Supplementary Note: Sequential variants of a three-helix minibinder against DhaM

The target is DhaM, the phosphoryl donor subunit of dihydroxyacetone kinase, from Bacillota.

Target sequence: MVGIVVVSHSFDLAKDIKKLCKEIASNAHIAAAGGTEDGRFGTDVKRIIDAINEVYSEDGVIIIFDMGSAYNSAEMAVDCIDECKKDKIEIIDTAFVEGSLTAAVEAGIGKNIDEIKRILNTMCLNKMP

Starting binder sequence, 75 residues: GEEEESEEERRRRRQRFIEDLYEEIENATEEEQEELLEEVREDAEENGFSPFQAHLLMDVFAQRIRALRREARQQ

Predicted structure:
């Protein structure tokens, strides 16, 4: 099953997006990576790495982020992942709430990373720097 | 007797509903997609989703329909 990582500048927002997704996709593999280690607003590369490893499988991982400034942290996190796994990890520019819900539902019904990426791209907001 | 559905059975029913509706939408005409979308909340509630969860599913299926229509226009 494709794993989903939701990255946010807010710990609580990332956690609540995961909870919202679980309302309709209870079997989905979702990890939240929000806020800094000391509980402030921001992103934390280590938290993103841990979230990737929590949900990683041979089916891959999709990373969804709240704002363009989180992209760099997500990219840095992927750079720290084992080389053999990197090509199965995608950072996707998509609507944060709507995209996360859609990704969770589609992963839960067994869609592969390319199928999920296709629909997420239809909600692209050009958030990548 | 009249035995209540187990939580596991409810989860399977919900999952099957989502899978079946996804397949139906992918094979539907635009008019059929509109009819499906109008019915999704009631159908989801009949398949074990709360009114709130049914509303979330409606939004997800609407996004799927929009994606399919965008792909059709690009061909």
């Amino acid at each position: 099953m494709v794993g989903i990582v939701v990255v946010s500048h807010s710990f609580d927002l990332a956690k609540d997006i995961k909870k919202l997704c679980k309302e309709i996709a209870s079997n989905a593999h979702i990890a939240a990576a929000g806020g800094t280690e000391d509980g402030r607003f921001g992103t934390d590369v280590k938290r993103i790495i841990d979230a990737i490893n929590e949900v990683y499988s041979e089916d891959g991982v999709i990373i969804i982020f709240d704002m363009g400034s989180a992209y760099n942290s997500a990219e840095m996190a992927v750079d720290c992942i084992d080389e053999c796994k990197k090509d199965k990890i995608e950072i996707i520019d998509t609507a944060f709430v709507e995209g996360s819900l859609t990704a969770a539902v589609e992963a839960g019904i067994g869609k592969n990373i390319d199928e999920i990426k296709r629909i997420l791209n239809t909600m692209c907001l050009n958030k990548m720097p | 007797g009249e035995e209540e559905e187990s939580e596991e059975e409810r989860r399977r029913r919900r999952q099957r509903f989502i899978e079946d509706l996804y397949e139906e939408i992918e094979n539907a005409t635009e008019e059929e997609q509109e009819e499906l979308l109008e019915e999704v909340r009631e159908d989801a509630e009949e398949n074990g989703f709360s009114p709130f969860q049914a509303h979330l599913l409606m939004d997800v299926f609407a996004q799927r329909i929009r994606a399919l229509r965008r792909e059709a226009r690009q061909q």

All structures here are computed models, and changes in binding are judged by how a structure prediction model rates the interface, not by any laboratory measurement.

The first variant is built on the starting design, which serves as the first parent, and carries I18Y/L56M. The complex formed by the target and the binder bearing I18Y/L56M is predicted to be much looser than with the parent, so the parent stays. In the parent, I18 on binder helix 1 rests against the target's I109, and L56 on binder helix 3 sits against the target's L20 and I24. The model gives no reliable placement for either new side chain. One possible reason is that tyrosine is too bulky for the place isoleucine holds, but the two mutations are not separated here.

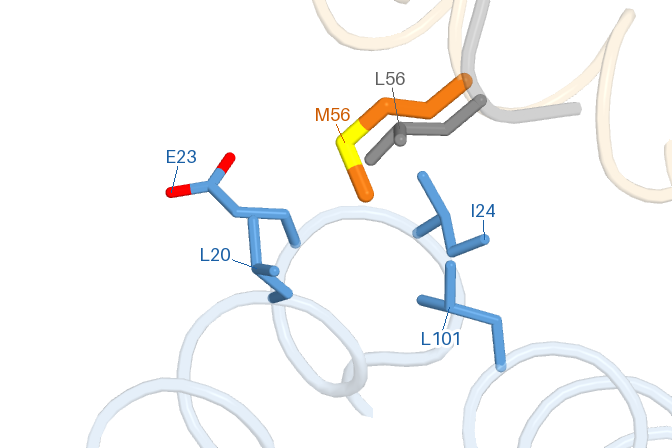
Close-up of L56M with the target's L20, E23, I24 and L101 (old side chain gray, new one orange, target residues blue). Dashes in these pictures mark polar contacts in a single prediction; the description keeps to bonds found in a majority of the models.

The next variant carries Y22I/F52W. Y22I/F52W vs. the parent (predicted binding): advantage to the parent, which is retained. Y22, on binder helix 1, lies against V105, E106 and I109 of the target and hydrogen-bonds to E106; I22 keeps only the I109 contact. On binder helix 3, W52 still covers the target's L20, as F52 does. Binder R64 gains a salt bridge with the target's E106, which does not make up the difference. Isoleucine has neither the ring nor the hydroxyl of tyrosine, so it probably covers less of this surface.

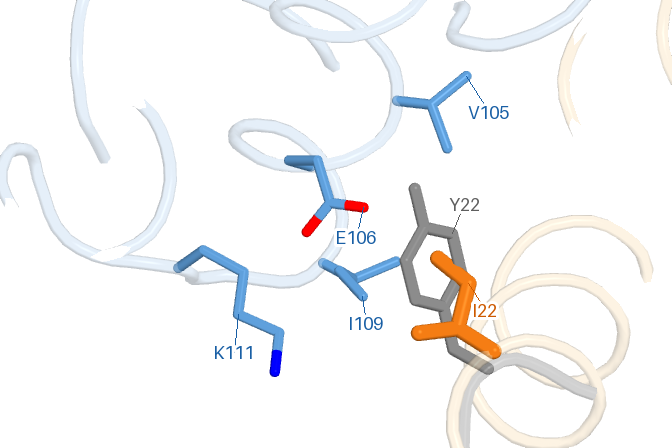
Close-up of Y22I with the target's V105, E106, I109 and K111.

The third variant combines R11L/Q53K/L57F/V60I. What R11L/Q53K/L57F/V60I does, basically, is reduce predicted binding, and the parent is kept. Q53, on binder helix 3, hydrogen-bonds to both the side chain and the backbone of the target's E23 and also touches I24. K53 replaces this with a salt bridge to E23 and loses I24. F57 only grazes I24, which L57 covers well, while I60 adds I24 to V60's contacts with L101 and V105. Position 11 hardly meets the target's S26 in either form. Elsewhere, binder E26 loses its salt bridge with the target's K111, and F52 loses L20. The larger side chains at 57 and 60 may disturb the fit of helix 3, though no single mutation can be blamed.

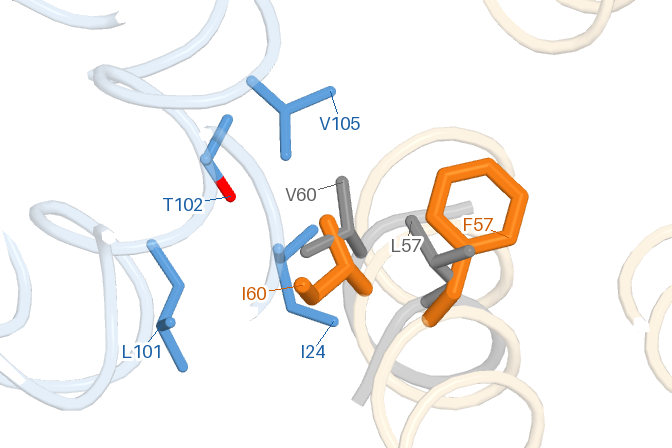
Close-up of V60I and L57F with the target's I24, L101, T102 and V105.

Another four-part variant bears E19W/F52L/Q53M/L56I. Next to the parent, the E19W/F52L/Q53M/L56I variant is predicted to bind the target far worse, and the parent carries on. In the parent, E19 on helix 1 lies along the target's I109, while F52, Q53 and L56 on helix 3 cover L20, E23 and I24. None of the four replacements is placed with confidence. Methionine cannot replace the hydrogen bonds of Q53 to E23, which may be part of the cost. The remaining shares are unknown.

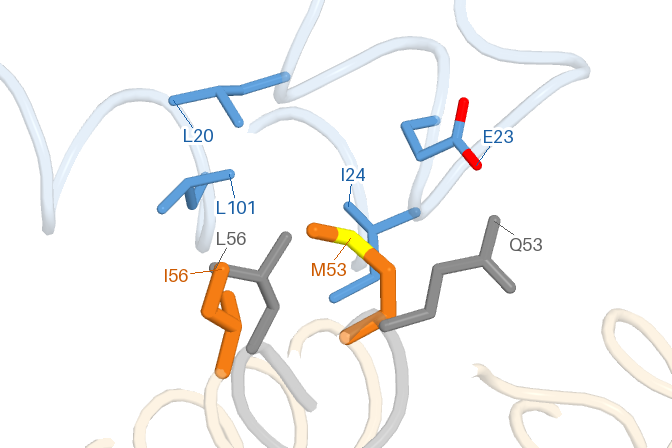
Close-up of Q53M and L56I with the target's L20, E23, I24 and L101.

V60L is tested alone. Note re V60L: it is predicted to weaken affinity for the target, and V60 stays in the parent. V60 sits on binder helix 3 against the target's L101 and V105. L60 keeps both and adds T102, so its own contacts grow. The losses are further along the helix, where A67 leaves the target's I119 and R70 leaves T122. The extra bulk of leucine may shift the helix slightly, gaining locally and losing at its neighbors.

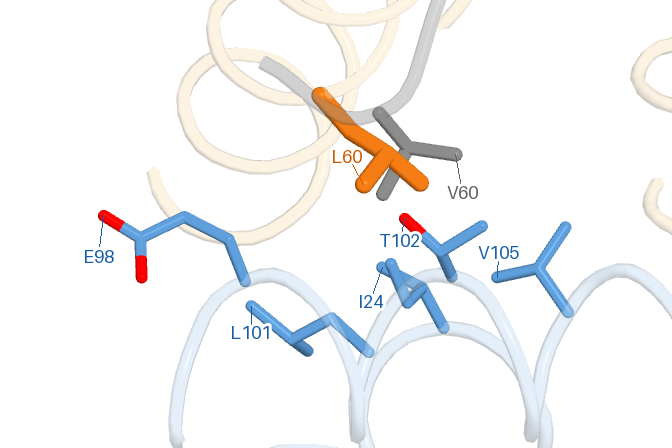
Close-up of V60L with the target's I24, E98, L101, T102 and V105.

R11K is another single mutation. With R11K, the hold of the binder on the target is predicted to be about unchanged, and the mutation is not carried forward. R11, on binder helix 1, only skims the target's S26, and K11 makes no lasting contact at all. The positive charge is kept and there is little contact to lose, which fits a flat result.

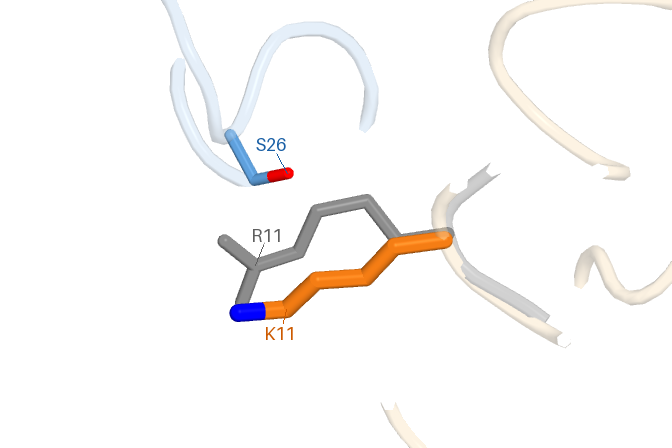
Close-up of R11K with the target's S26.

The next variant pairs Q15F/F52M. The complex formed by the target and the binder bearing Q15F/F52M is likely looser than with the parent, which remains in place. Q15, on binder helix 1, hydrogen-bonds to the backbone of the target's G108. F15 gives that up for a glancing touch on N27 and I109. On helix 3, M52 moves from the target's L20 to E23. Phenylalanine has no polar group with which to replace the hydrogen bond, a plausible part of the loss, but the effect of F52M is not isolated.

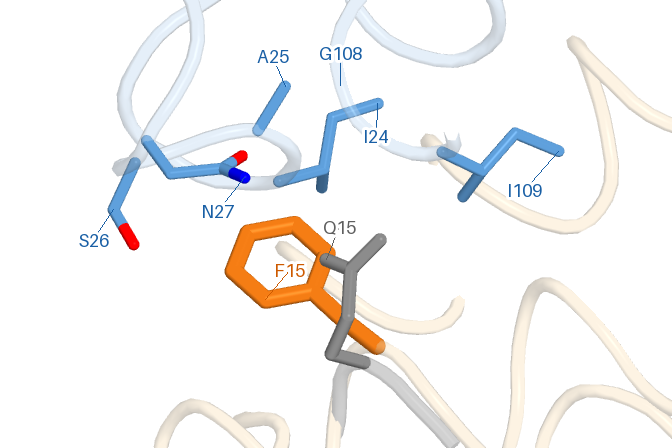
Close-up of Q15F with the target's I24, A25, S26, N27, G108 and I109.

Y22Q/L56I/L57A/Q63K come together in the following variant. Y22Q/L56I/L57A/Q63K vs. the parent (predicted binding): large advantage to the parent, which is kept. Q22 retains only I109 of the three target residues that Y22 covers. On helix 3, I56 exchanges the target's L20 for L101, and A57 hardly reaches I24. K63 keeps the M123 contact of Q63 and adds E98, so this position gains. The shrinking of apolar and aromatic cover at 22 and 57 is a likely contributor, although the four mutations cannot be ranked.

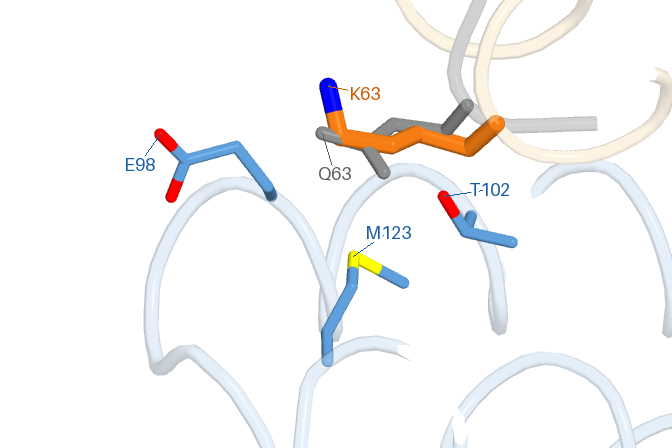
Close-up of Q63K with the target's E98, T102 and M123.

R70H is tried by itself. What R70H does, basically, is leave predicted binding about as it was, so the parent stands. R70, on binder helix 3, rests on the target's T122 and hydrogen-bonds to its backbone. H70 has no steady contact with the target. As the loss of both interactions costs so little, they probably contribute little to the predicted hold.

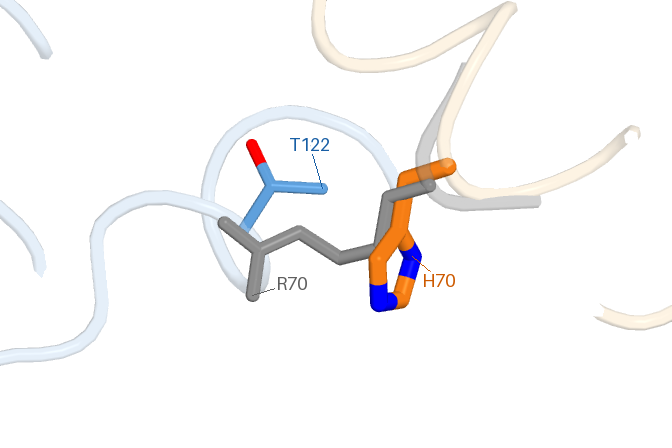
Close-up of R70H with the target's T122.

E26D, also single, shortens an acidic side chain on binder helix 1. Next to the parent, the E26D variant is predicted to bind the target about equally well, and the mutation is not adopted. E26 forms a salt bridge with the target's K111; D26 makes no steady contact. Meanwhile binder R64 picks up a salt bridge with the target's E106. This new charge pair may offset the lost one.

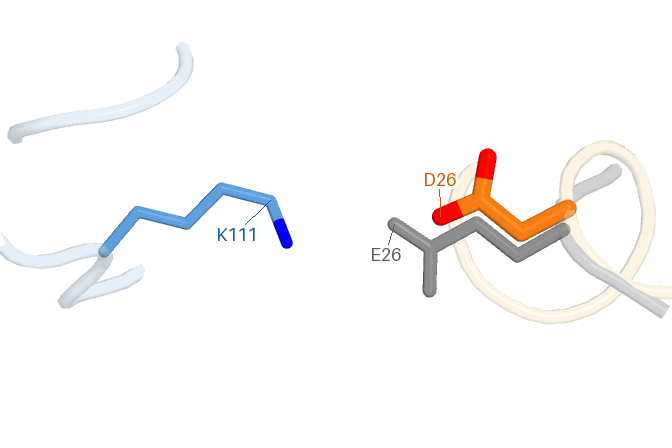
Close-up of E26D with the target's K111.

The following variant holds E26Q/L56T/V60Y/R64M. Note re E26Q/L56T/V60Y/R64M: the set is predicted to weaken affinity for the target, and the parent is unchanged. Q26 only brushes K111, where E26 has a salt bridge. T56 keeps the target's I24 but not L20. Y60 gains T102 and a hydrogen bond to E106 besides L101 and V105, while M64 loses the I119 contact of R64. Threonine is smaller and more polar than leucine, so it probably suits the apolar patch of L20 and I24 less well; the other mutations may matter as much.

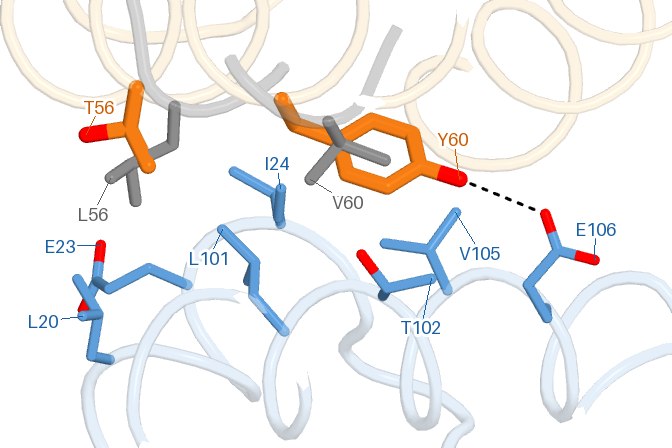
Close-up of V60Y and L56T with the target's L20, E23, I24, L101, T102, V105 and E106.

E71L changes one residue near the end of binder helix 3. With E71L, the hold of the binder on the target is predicted to tighten, and L71 enters the new parent. E71 scarcely meets the target's R118, whereas L71 lies against both R118 and T122. L56 also reaches the target's L101, and R64 forms a salt bridge with E106. In exchange, E26 loses its salt bridge with K111 and Q53 loses I24. The likely gain is apolar contact where the acid offers almost none.

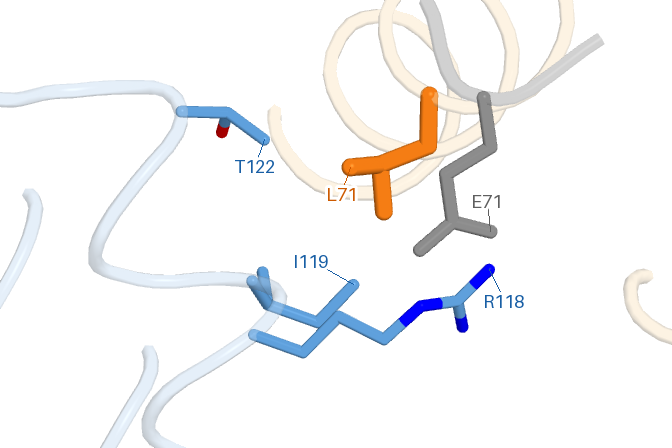
Close-up of E71L with the target's R118, I119 and T122.

On this new parent, the next variant bears Q15N/I18Y. The complex formed by the target and the binder bearing Q15N/I18Y is predicted to be much looser than with the parent, which is retained. N15 only grazes N27, G108 and I109, without the hydrogen bond that Q15 makes to the G108 backbone. Y18 keeps the target's I109 and adds a hydrogen bond to the backbone of I24, yet binder V60 loses V105. Asparagine is one carbon shorter than glutamine and may fall short of G108. That alone hardly explains so large a drop.

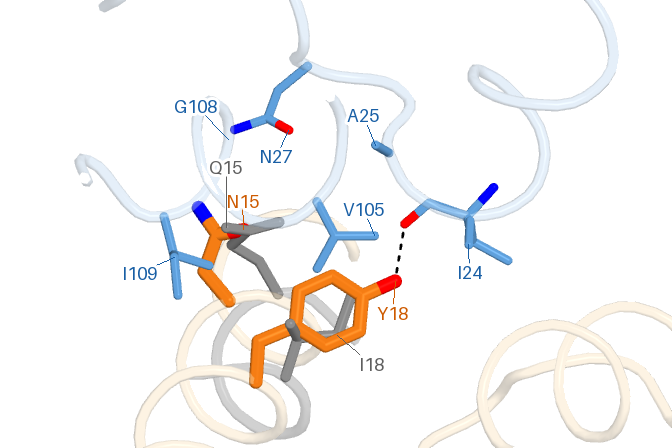
Close-up of I18Y and Q15N with the target's I24, A25, N27, V105, G108 and I109.

Two helix 3 residues change in L68F/L71Y. L68F/L71Y vs. the parent (predicted binding): advantage to the parent, so L68 and L71 stay. L68 barely meets the target's I119, and F68 barely meets T122. Y71 keeps T122 but loses R118. Further off, binder Y22 and V60 both let go of V105. The bulkier aromatic rings may unsettle the packing of the helix, but which of the two matters more is not resolved.

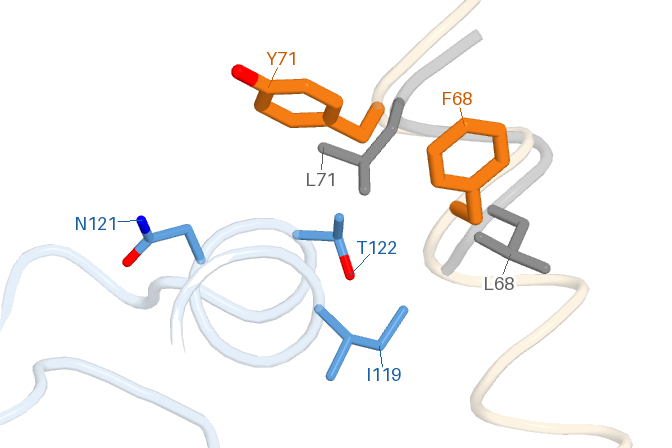
Close-up of L71Y and L68F with the target's I119, N121 and T122, the old binder laid onto the new pose.

Y22I now appears alone. What Y22I does, basically, is reduce predicted binding, and Y22 remains in the parent. Tyrosine here touches the target's V105, E106 and I109, and isoleucine holds only I109. V60 also loses its contact with V105. The smaller, non-aromatic side chain probably leaves part of this surface uncovered, and here no other mutation clouds the comparison.

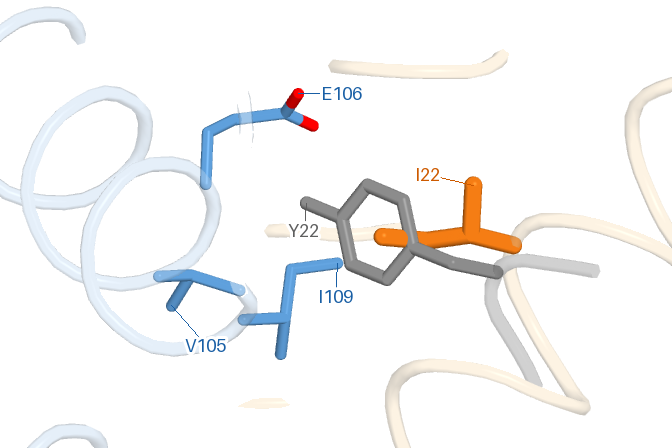
Close-up of Y22I with the target's V105, E106 and I109.

E19V/A67M makes both positions more apolar. Next to the parent, the E19V/A67M variant is predicted to bind the target far worse, and neither mutation is kept. V19 still lies against the target's I109, and M67 holds I119 and T122 while adding M123. The direct contacts therefore do not explain the drop. V60 loses V105 and R64 loses I119, which may mean that methionine is too large for the place of alanine.

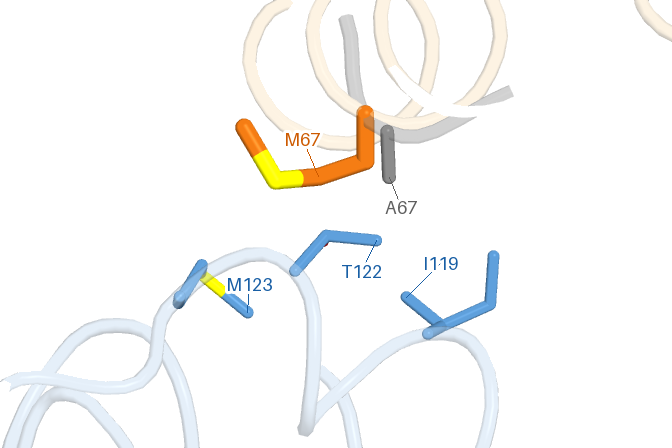
Close-up of A67M with the target's I119, T122 and M123.

I18L/E19K alters two neighbors on binder helix 1. Note re I18L/E19K: the pair is predicted to improve affinity for the target, and both mutations join the parent. L18 touches I24 and I109 only lightly, where I18 has a firmer contact with I109; K19 keeps the I109 contact of E19. Around them, E26 regains its salt bridge with the target's K111, R64 settles on E106, and V60 trades V105 for I24. The regained charge pair may help, but these contacts explain the gain only in part, and the two mutations are not separated.

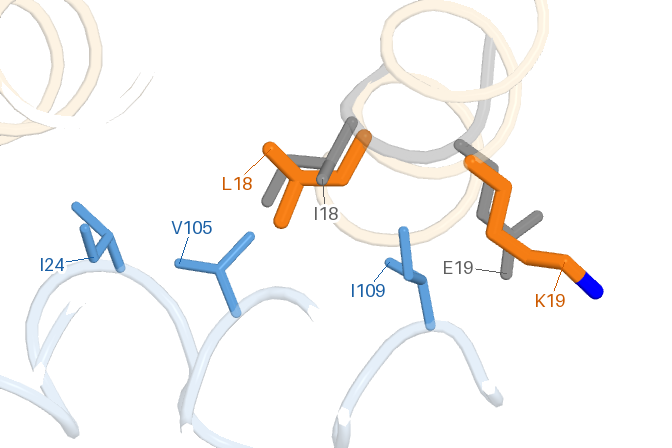
Close-up of I18L and E19K with the target's I24, V105 and I109.

R11K/R64Y/A67S/R70V are made together on that parent. With R11K/R64Y/A67S/R70V, the hold of the binder on the target is predicted to tighten, and all four are carried forward. R64 has a salt bridge with E106 but also lies near the like-charged K111; Y64 gives up the first, avoids the second and keeps I119. S67 holds T122, adds I119 and gains a hydrogen bond to T122. V70 keeps T122 without the backbone hydrogen bond of R70, and K11, like R11, just brushes S26. The small polar serine, which can hydrogen-bond where alanine cannot, is a plausible contributor, but credit belongs to the set.

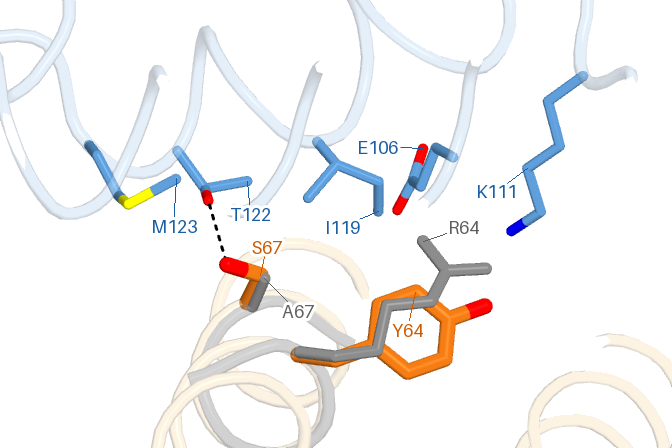
Close-up of R64Y and A67S with the target's E106, K111, I119, T122 and M123.

This last variant is the overall best, and it is predicted to bind far better than the starting design. It differs from the start by R11K, I18L, E19K, R64Y, A67S, R70V and E71L.

Final binder sequence: GEEEESEEERKRRRQRFLKDLYEEIENATEEEQEELLEEVREDAEENGFSPFQAHLLMDVFAQYIRSLRVLARQQ

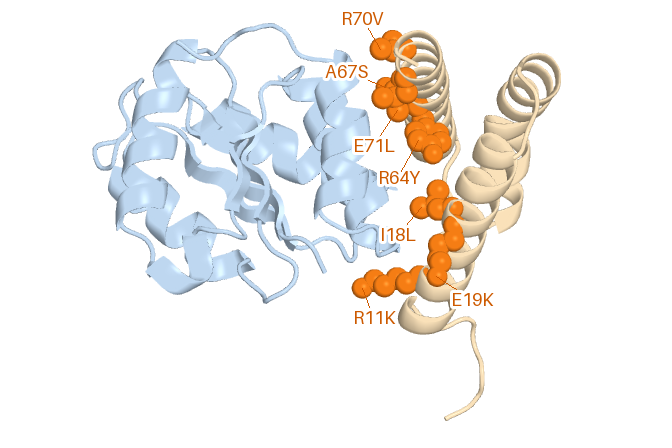
The whole final complex, target pale blue and binder pale orange, with the side chains that differ from the start as orange spheres.

What the predictions favor for this target is a two-helix grip. On binder helix 1, Y22 is the clearest requirement: a large aromatic side chain across V105, E106 and I109, since isoleucine loses even when tested alone. Q15 supplies a hydrogen bond to the G108 backbone, and both variants that replace it do worse. Next to it, leucine at 18 with lysine at 19 is favored as a pair, while tyrosine at 18, and tryptophan or valine at 19, occur only in variants that fall far behind.

On binder helix 3, F52, L56 and L57 form an apolar face for L20, I24 and L101, with Q53 hydrogen-bonding to E23. Every variant that changes any of these four does worse, though always in company with other mutations. Position 60 favors valine: leucine loses alone, and isoleucine and tyrosine lose in sets, so added contacts there are no guarantee. Toward the end of the helix, L71 is the best-supported gain, an apolar side chain over R118 and T122. Tyrosine at 64, serine at 67 and valine at 70 are favored together around I119 and T122, whereas methionine at 64 or 67 appears only in losing sets.

Positions 11, 26 and 70 look tolerant, as R11K, E26D and R70H each change little alone. The predictions therefore advise against trimming Y22, enlarging V60, or trading the apolar face of helix 3 for other shapes without testing each mutation singly. Whether any of these designs binds DhaM in reality remains unknown.